# Designing a minibinder against an IF5A domain protein

The target was a translation elongation factor IF5A C-terminal domain-containing protein from unclassified Candidatus Hadarchaeia.

Target sequence: MAEAGSLRRGDVVLLEGEPFRIDSIQSVVISKHSHTKIKMDLTGIFSGTKKILSLSPHKTMEKVDIKRKHGQLIAKISEDVGQIMDMMDYTIYEAHVPKDLMERIGEGDELTYIEYGGRVKVLEARK

Starting minibinder, 84 residues: GIRKEFRKIRRLLREAEKAVEKGDDEKAQELIKEIVERILSLMPGDGKEKVKKSLEYFKEKNNNNLKIIVTFLKIVAERIEEKN

Predicted starting complex, target first:
């Protein structure tokens, strides 16, 4: 858990269980009595949903670390869905793959992806 | 030794790929069975169970598509060999 006032651009927080990356963050003085709010612009890492929040600096939020993982393409299921295997633990995921990337990759190609809460998104091809 | 085992697995995978391409499903399934046994014998128990689950996933999710299964086994074999 982290206080809103301690967060920085690029940090990822959970909003109703969905991970959002902080795109921008700033302290804003709201009144003449030096009341401060933390204004954040956020984007859902998987959904692309944009949000704007204004919070007390002391509001606690769940900060998470979403690491880039490495996988390999096993099969193309549709124009934007593929089956991938994690290179370290062999876990199979059905992953969203950007359509333009799917056109450029083939079976066995190494990929960089992210996973959180059953959601999986391929970011780029490594080879 | 272990190098001989990986060479044999690679040869069997090439044979399985050819059988799948020719539509010789009976031959492909025989080869896949042997490849799976050999791969699993090279793995620690936790990885072994993961591969078994993934194999069942592809058999059921992809209608036992032999090309996808051979591709999966080829990639698994490469990963195991790189770790050794």
């Amino acid at each position: 858990m982290a206080e809103a006032g301690s967060l920085r651009r690029g940090d990822v927080v959970l909003l109703e269980g969905e991970p959002f990356r902080i795109d921008s963050i700033q302290s804003v003085v709201i009144s003449k009595h030096s009341h401060t709010k933390i204004k954040m612009d956020l984007t859902g890492i998987f959904s692309g949903t944009k949000k704007i929040l204004s919070l007390s600096p002391h509001k606690t939020m769940e900060k998470v670390d979403i690491k880039r993982k490495h996988g390999q393409l096993i099969a193309k299921i549709s124009e934007d869905v593929g089956q991938i295997m994690d290179m370290m633990d062999y876990t199979i995921y059905e992953a969203h793959v950007p359509k333009d990337l799917m056109e450029r990759i083939g079976e066995g190609d190494e990929l960089t992806y992210i996973e959180y809460g059953g959601r999986v998104k391929v970011l780029e091809a490594r080879k | 030794g272990i190098r001989k085992e990986f060479r044999k697995i690679r040869r069997l995978l090439r044979e399985a790929e050819k059988a799948v391409e020719k539509g010789d499903d009976e031959k492909a399934q025989e080869l896949i069975k042997e490849i799976v046994e050999r791969i699993l014998s090279l793995m620690p128990g936790d990885g072994k169970e993961k591969v078994k689950k993934s194999l069942e996933y592809f058999k059921e999710k992809n209608n036992n598509n032999l090309k996808i299964i051979v591709t999966f086994l080829k990639i698994v074999a490469e990963r195991i060999e790189e770790k050794n």

The site lay mainly on the target's strands, where Ile74, Met85, Tyr90 and Ile92 offered a largely hydrophobic surface and Gln83 a polar amide. Target loops added Met87, Met88, Asp89 and Glu107. The binder met this site chiefly with helices 3 and 4.

All structures, and the effects of each sequence change, were computed rather than measured. Each variant was built on the running best, initially the starting design, and compared with it.

## 1. I75V and R79V

Model output for I75V with R79V indicated impaired binding to the target. Both substitutions shortened side chains on helix 4. Val75 still packed against target Gln72 and Ile74 but no longer reached Gly108. Val79 stayed against target Met87 and Tyr90, but could not replace arginine's hydrogen bond to the Met87 backbone. Binder Glu82 also came near target Glu110, a possible source of repulsion.

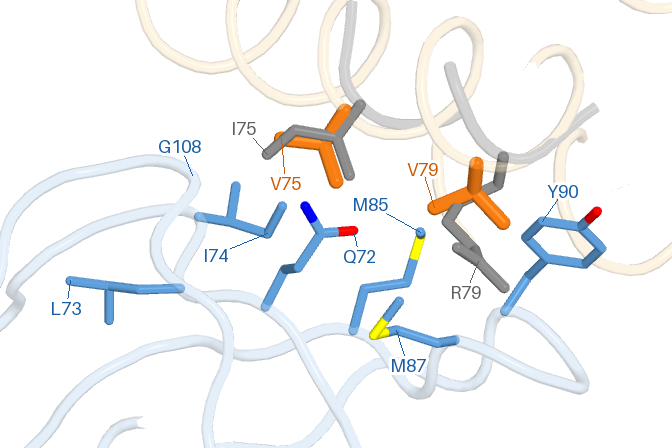
I75V and R79V, with old side chains gray, new ones orange, and target residues including Ile74, Met87, Tyr90 and Gly108 blue. These views use one predicted model apiece and draw its polar contacts as dashes; the description keeps to bonds found in a majority of the models.

## 2. M43W and R79H

Per the model, binding after M43W and R79H moved sharply downward relative to the running best. Met43, in a binder loop, and Arg79, on helix 4, had both rested against target Tyr90. Rigid rings may have fitted there less easily than flexible chains, but the variant could not be placed reliably on the target, so its contacts were unknown.

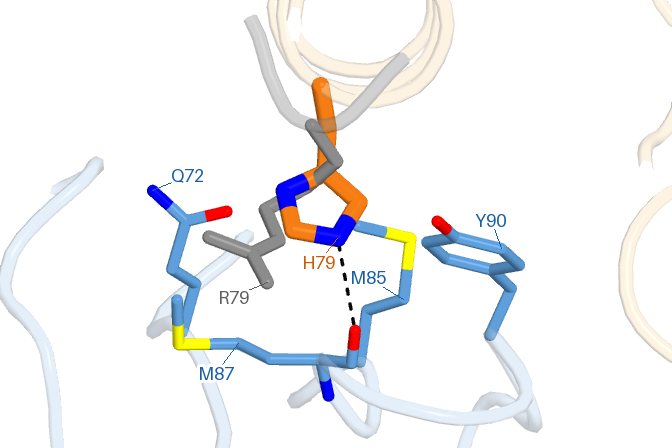
R79H with target Met85, Met87 and Tyr90.

## 3. V51Y and I75M

Were the binder to take on V51Y and I75M, the predicted result would be a large loss of binding. Val51 on helix 3 had touched target Tyr90, while binder Ile75 had lain against target Gln72, Ile74 and Gly108. Tyrosine is much bulkier than valine, and methionine lacks isoleucine's compact branching. Either could have disturbed the fit, though no dependable arrangement emerged to show how.

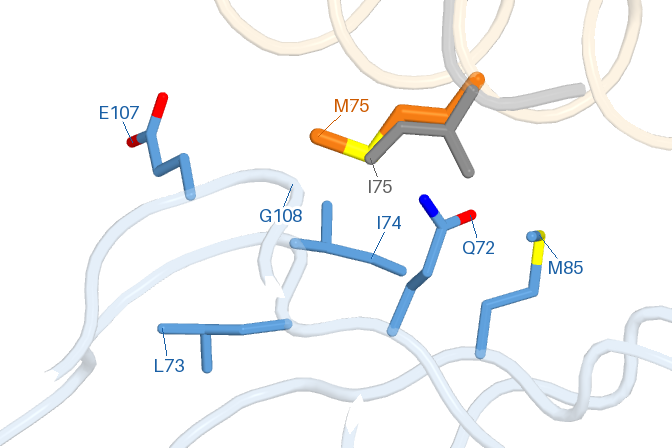
I75M with target Gln72, Ile74 and Gly108.

## 4. G47H and R79L

Scoring of G47H with R79L placed the variant above the running best in predicted binding. Gly47 on helix 3 had made no lasting contact, whereas His47 packed against target Tyr90. Binder Leu79 kept the packing against target Met87 and Tyr90 but gave up the hydrogen bond to the Met87 backbone. Binder Lys83 took over that role, leaving the backbone of target Met88.

Fuller packing around the target's tyrosine plausibly helped, although neither substitution was tested alone. Both were carried forward.

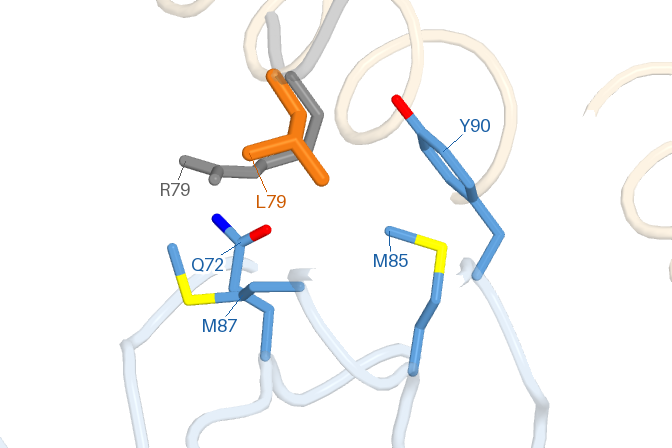
R79L with target Met85, Met87 and Tyr90.

## 5. K50H and K83N

The complex between the target and the K50H, K83N variant was predicted to hold less tightly than that of the running best. There, Lys50 on helix 3 had hydrogen-bonded to target Thr91. His50 instead bonded to the backbone of target Asp89 and packed against Asp89 and Tyr90. On helix 4, the shorter Asn83 lost the bond to target Met87 and only grazed Tyr90. The new contacts apparently did not repay what the long lysines had supplied.

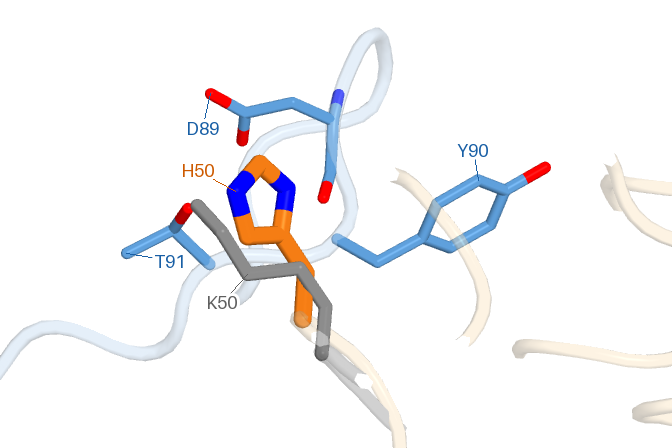
K50H with target Asp89, Tyr90 and Thr91.

## 6. T71K and I75Y

According to the structural model, T71K with I75Y decreased binding to the target. On helix 4, Lys71 kept threonine's packing against target Glu107 and added a salt bridge, while Tyr75 lost touch with target Gln72. Binder Phe72 and Val76 also parted from target Ile74 and Met85, respectively. The bulky tyrosine may have unsettled hydrophobic packing worth more than the new charge pair.

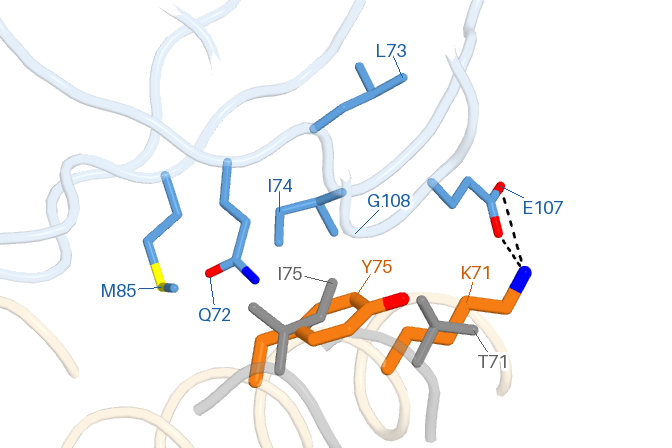
T71K and I75Y with target Gln72, Ile74, Glu107 and Gly108.

## 7. L79M and I80W

For L79M with I80W, the model reported greatly impaired binding. On helix 4, Met79 added target Met85 to leucine's contacts, while Trp80, like the isoleucine before it, only brushed target Tyr90. Elsewhere, binder Met43 left that tyrosine, and binder Lys50 and Tyr57 lost their hydrogen bonds to target Thr91 and Gln83. These wider losses may have outweighed the local gain.

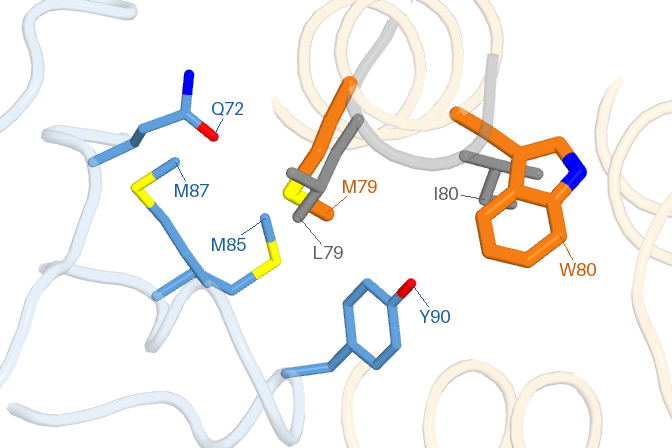
L79M and I80W with target Met85, Met87 and Tyr90.

## 8. S41A and N62T

After S41A and N62T, modelled binding moved far below that of the running best. Position 41, on helix 2, had no stable contact with the target before or after. Asn62 on helix 3 had hydrogen-bonded to target Gln83, and Thr62, whose polar group sits closer to the backbone, did not. Binder Phe72 also left target Met85, although binder Ile80 gained packing against target Tyr90. The lost amide pairing was a plausible cause, but an effect of S41A could not be excluded.

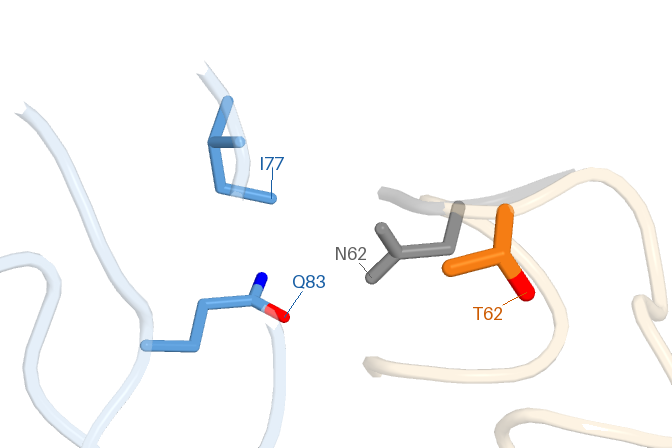
N62T with target Ile77 and Gln83.

## 9. M43F and Y57K

Had the binder taken on M43F and Y57K, the expected result would have been a severe loss of binding. Tyr57 on helix 3 had hydrogen-bonded to target Gln83 while packing against it and Ile92. Lysine can donate a hydrogen bond but offers no flat ring, and phenylalanine at binder position 43 would adapt to target Tyr90 less freely than methinine's flexible chain allows. With no trustworthy bound structure, these explanations remained conjecture.

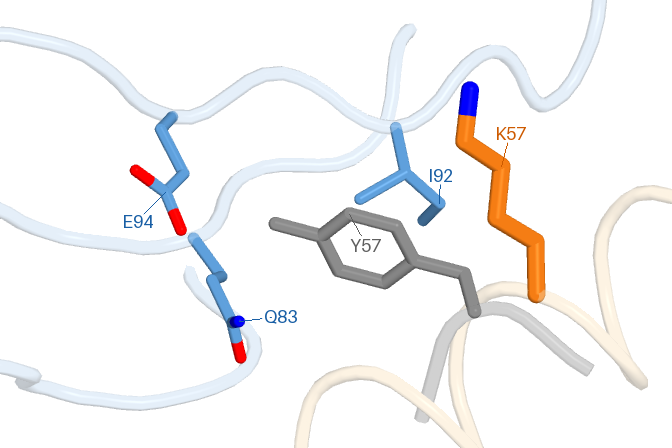
Y57K laid onto the earlier design's pose, with target Gln83, Ile92 and Glu94.

## 10. I68L and L79F

The computed ranking of I68L with L79F put the variant below the running best. On helix 4, Leu68 only skimmed target Ala75, where isoleucine had packed, and Phe79 kept the same partners as leucine. Binder Tyr57 came away from target Gln83, and binder Lys50 traded its bond to target Thr91 for packing against Asp89. Both substitutions preserved hydrophobic character, which suggested that shape mattered too.

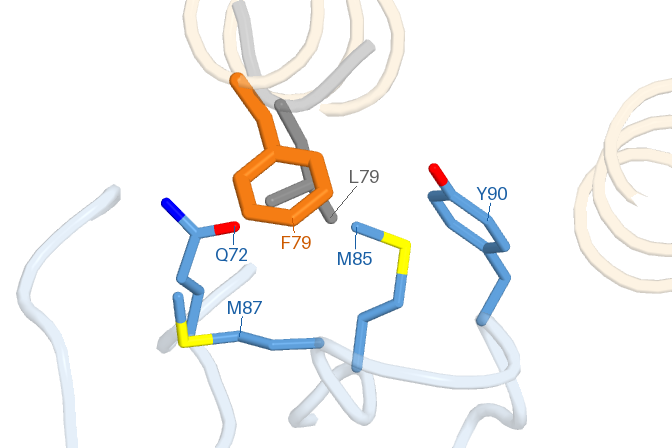
L79F with target Met85, Met87 and Tyr90.

## 11. H47F and K61M

The H47F, K61M variant was predicted to bind the target much less tightly than the running best. On helix 3, His47 had packed against target Tyr90. Binder Lys61, salt-bridged to target Glu94 in the starting design, by now only grazed Gln83. Both substitutions removed polar groups, but the model found no convincing placement for the variant, and the old contacts did not explain so large a drop.

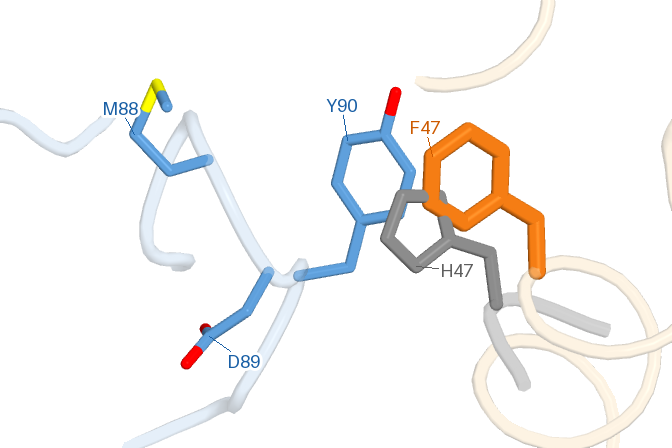
H47F with target Met88, Asp89 and Tyr90.

## 12. I75M and L79A

According to the model, I75M with L79A strongly decreased binding. Alanine was probably too short to replace binder Leu79 against target Met87 and Tyr90, while methionine again changed the shape offered to target Ile74. The new contacts could not be determined. Both variants containing I75M had failed to settle on the target, which cast suspicion on that substitution without isolating it.

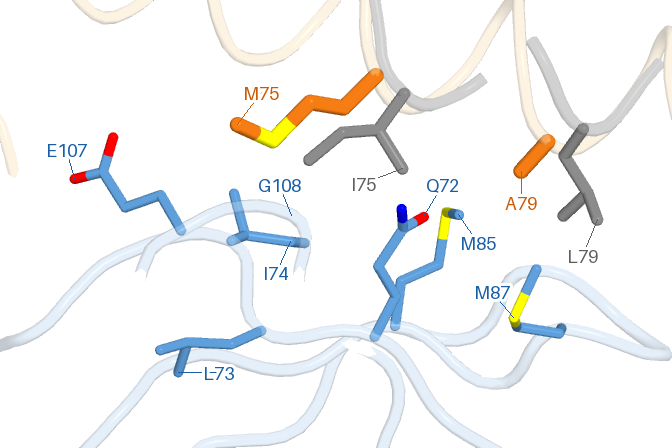
I75M and L79A with target Gln72, Ile74, Met87 and Gly108.

## 13. Y57M and K61V

Model output for Y57M with K61V showed impaired binding. Binder Met57 preserved the packing against target Ile92 but lost tyrosine's hold on Gln83, and binder Val61 made no steady contact. Binder Asn62 also lost its bond to target Gln83, and binder Phe58 left target Ile74. A hydrophobic chain thus seemed to do only part of the tyrosine's job.

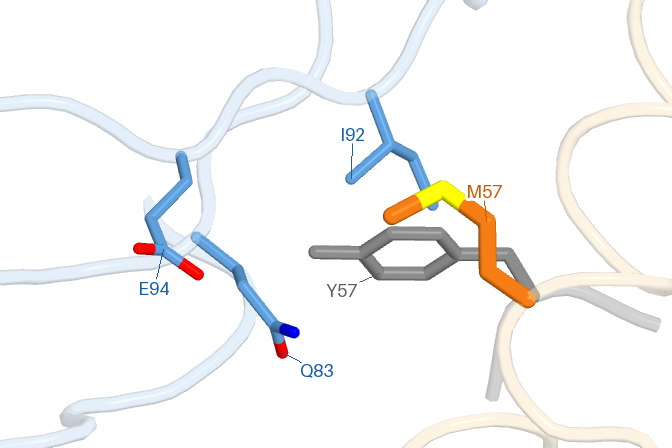
Y57M with target Gln83, Ile92 and Glu94.

## 14. S54M and K61Y

Per the model, S54M with K61Y sent binding steeply downward from the running best. The small Ser54 on helix 3 had sat against target Ile92, whereas binder Lys61 had been marginal to the interface. Methionine may have needed more room than the serine's position allowed, but the predicted complex was too uncertain to separate this from an effect of the new tyrosine.

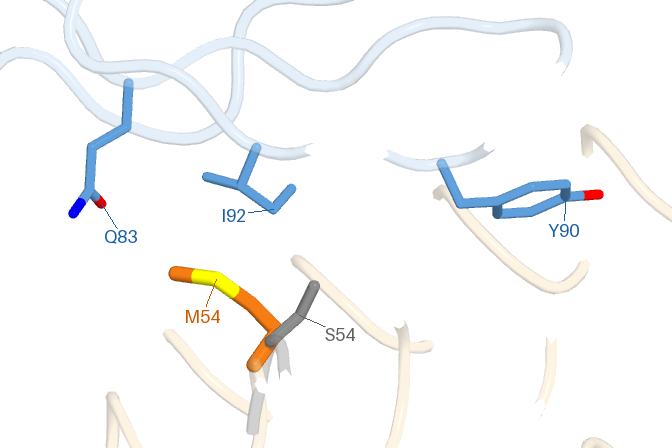
S54M with target Gln83, Tyr90 and Ile92.

## 15. M43A and F72M

Were the binder to carry M43A and F72M, a large loss of binding would be expected. Phe72 on helix 4 had spanned target Ile74, Met85 and Ile92, but Met72 reached only Ile74. Binder Ala43 lost methionine's contact with target Tyr90, and binder Tyr57 and Ile68 parted from target Gln83 and Ala75. New packing of binder Ile80 and Lys83 against target Tyr90 apparently could not make up for the thinner coverage of the strands.

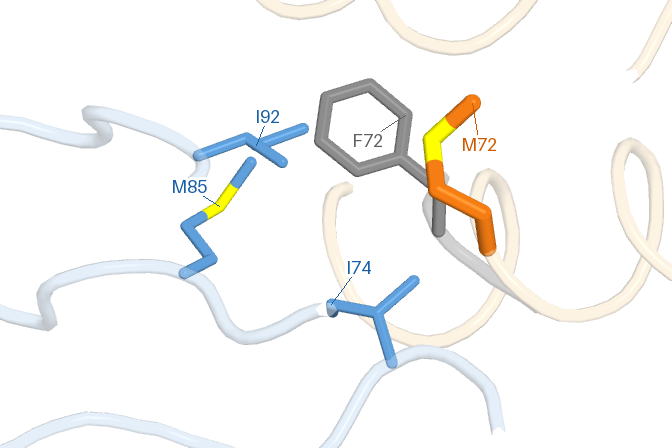
F72M with target Ile74, Met85 and Ile92.

## 16. I68K and I75Y

Scoring of I68K with I75Y placed predicted binding far below the running best. Binder Lys68 gave up isoleucine's packing against target Ala75 and scarcely reached Ile77. Binder Tyr75 kept the old partners and added a hydrogen bond to the backbone of target Gly108, yet binder Tyr57 and Thr71 separated from target Gln83 and Glu107. A charge at a nonpolar contact, extra bulk, or both may have shifted the fit.

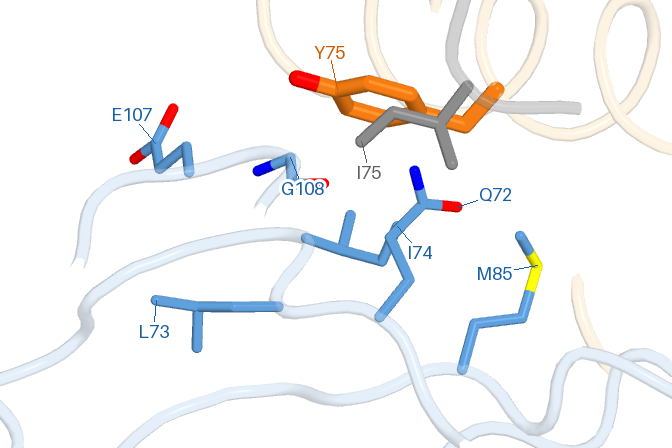
I75Y with target Gln72, Ile74 and Gly108.

## 17. K50Q and V76A

The complex between the target and the K50Q, V76A variant was predicted to hold more tightly than that of the running best. Binder Gln50 exchanged lysine's hydrogen bond to target Thr91 for packing against Tyr90 and Thr91. On helix 4, Val76 had packed against target Met85, whereas Ala76 only lightly touched Met85 and Tyr90. Meanwhile, binder Ile80 settled against target Tyr90, and binder Lys83 added a bond to the backbone of target Met88.

The smaller alanine may have let its neighbours approach, though its share could not be separated from glutamine's. Both substitutions were kept.

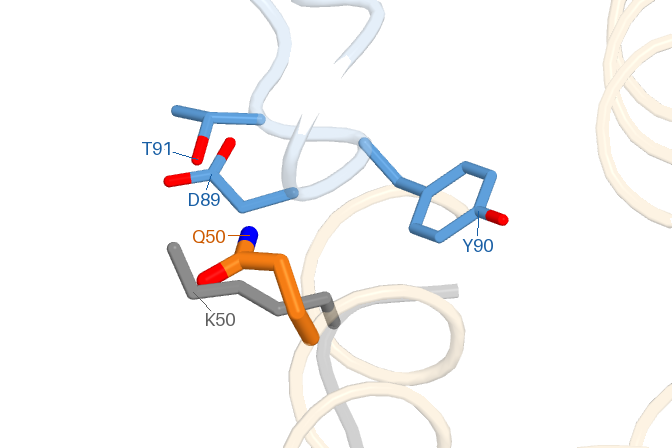
K50Q with target Asp89, Tyr90 and Thr91.

## What the predictions favored

The best design overall was variant 17, carrying G47H, K50Q, V76A and R79L. Its predicted binding was far better than that of the starting design, and its interface was modelled with confidence.

Final sequence: GIRKEFRKIRRLLREAEKAVEKGDDEKAQELIKEIVERILSLMPGDHKEQVKKSLEYFKEKNNNNLKIIVTFLKIAAELIEEKN

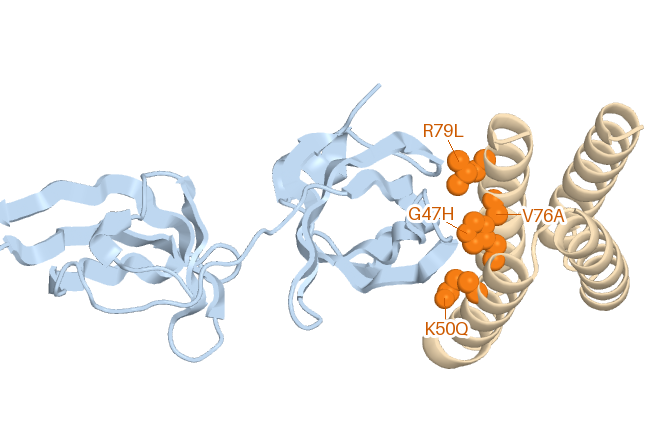
The final complex, with the target pale blue, the binder pale orange, and side chains that differ from the start as orange spheres.

Because substitutions came in pairs, preferences at single positions remained inferences. The predictions favored hydrophobic cover for the target's strands: aromatic binder Phe58 and Phe72 over target Ile74 and Ile92, with branched binder Ile68 and Ile75 against target Ala75 and Ile74. Target Gln83 was best served by hydrogen-bonding partners, the binder's Tyr57 and Asn62.

Around target Tyr90, the favored binder side chains were a flexible Met43, polar His47 and Gln50, and aliphatic Val51, Leu79 and Ile80. Small residues suited binder positions 54 and 76, and the binder's long Lys83 reached the backbone of target Met87 and Met88.

The predictions disfavored variants that replaced binder Met43 or Ile75, removed the ring at binder position 57 or 72, enlarged position 51, 54 or 80, or loosened the hold on target Gln83. They also argued against accepting a new salt bridge or hydrogen bond at the cost of established packing across the strands.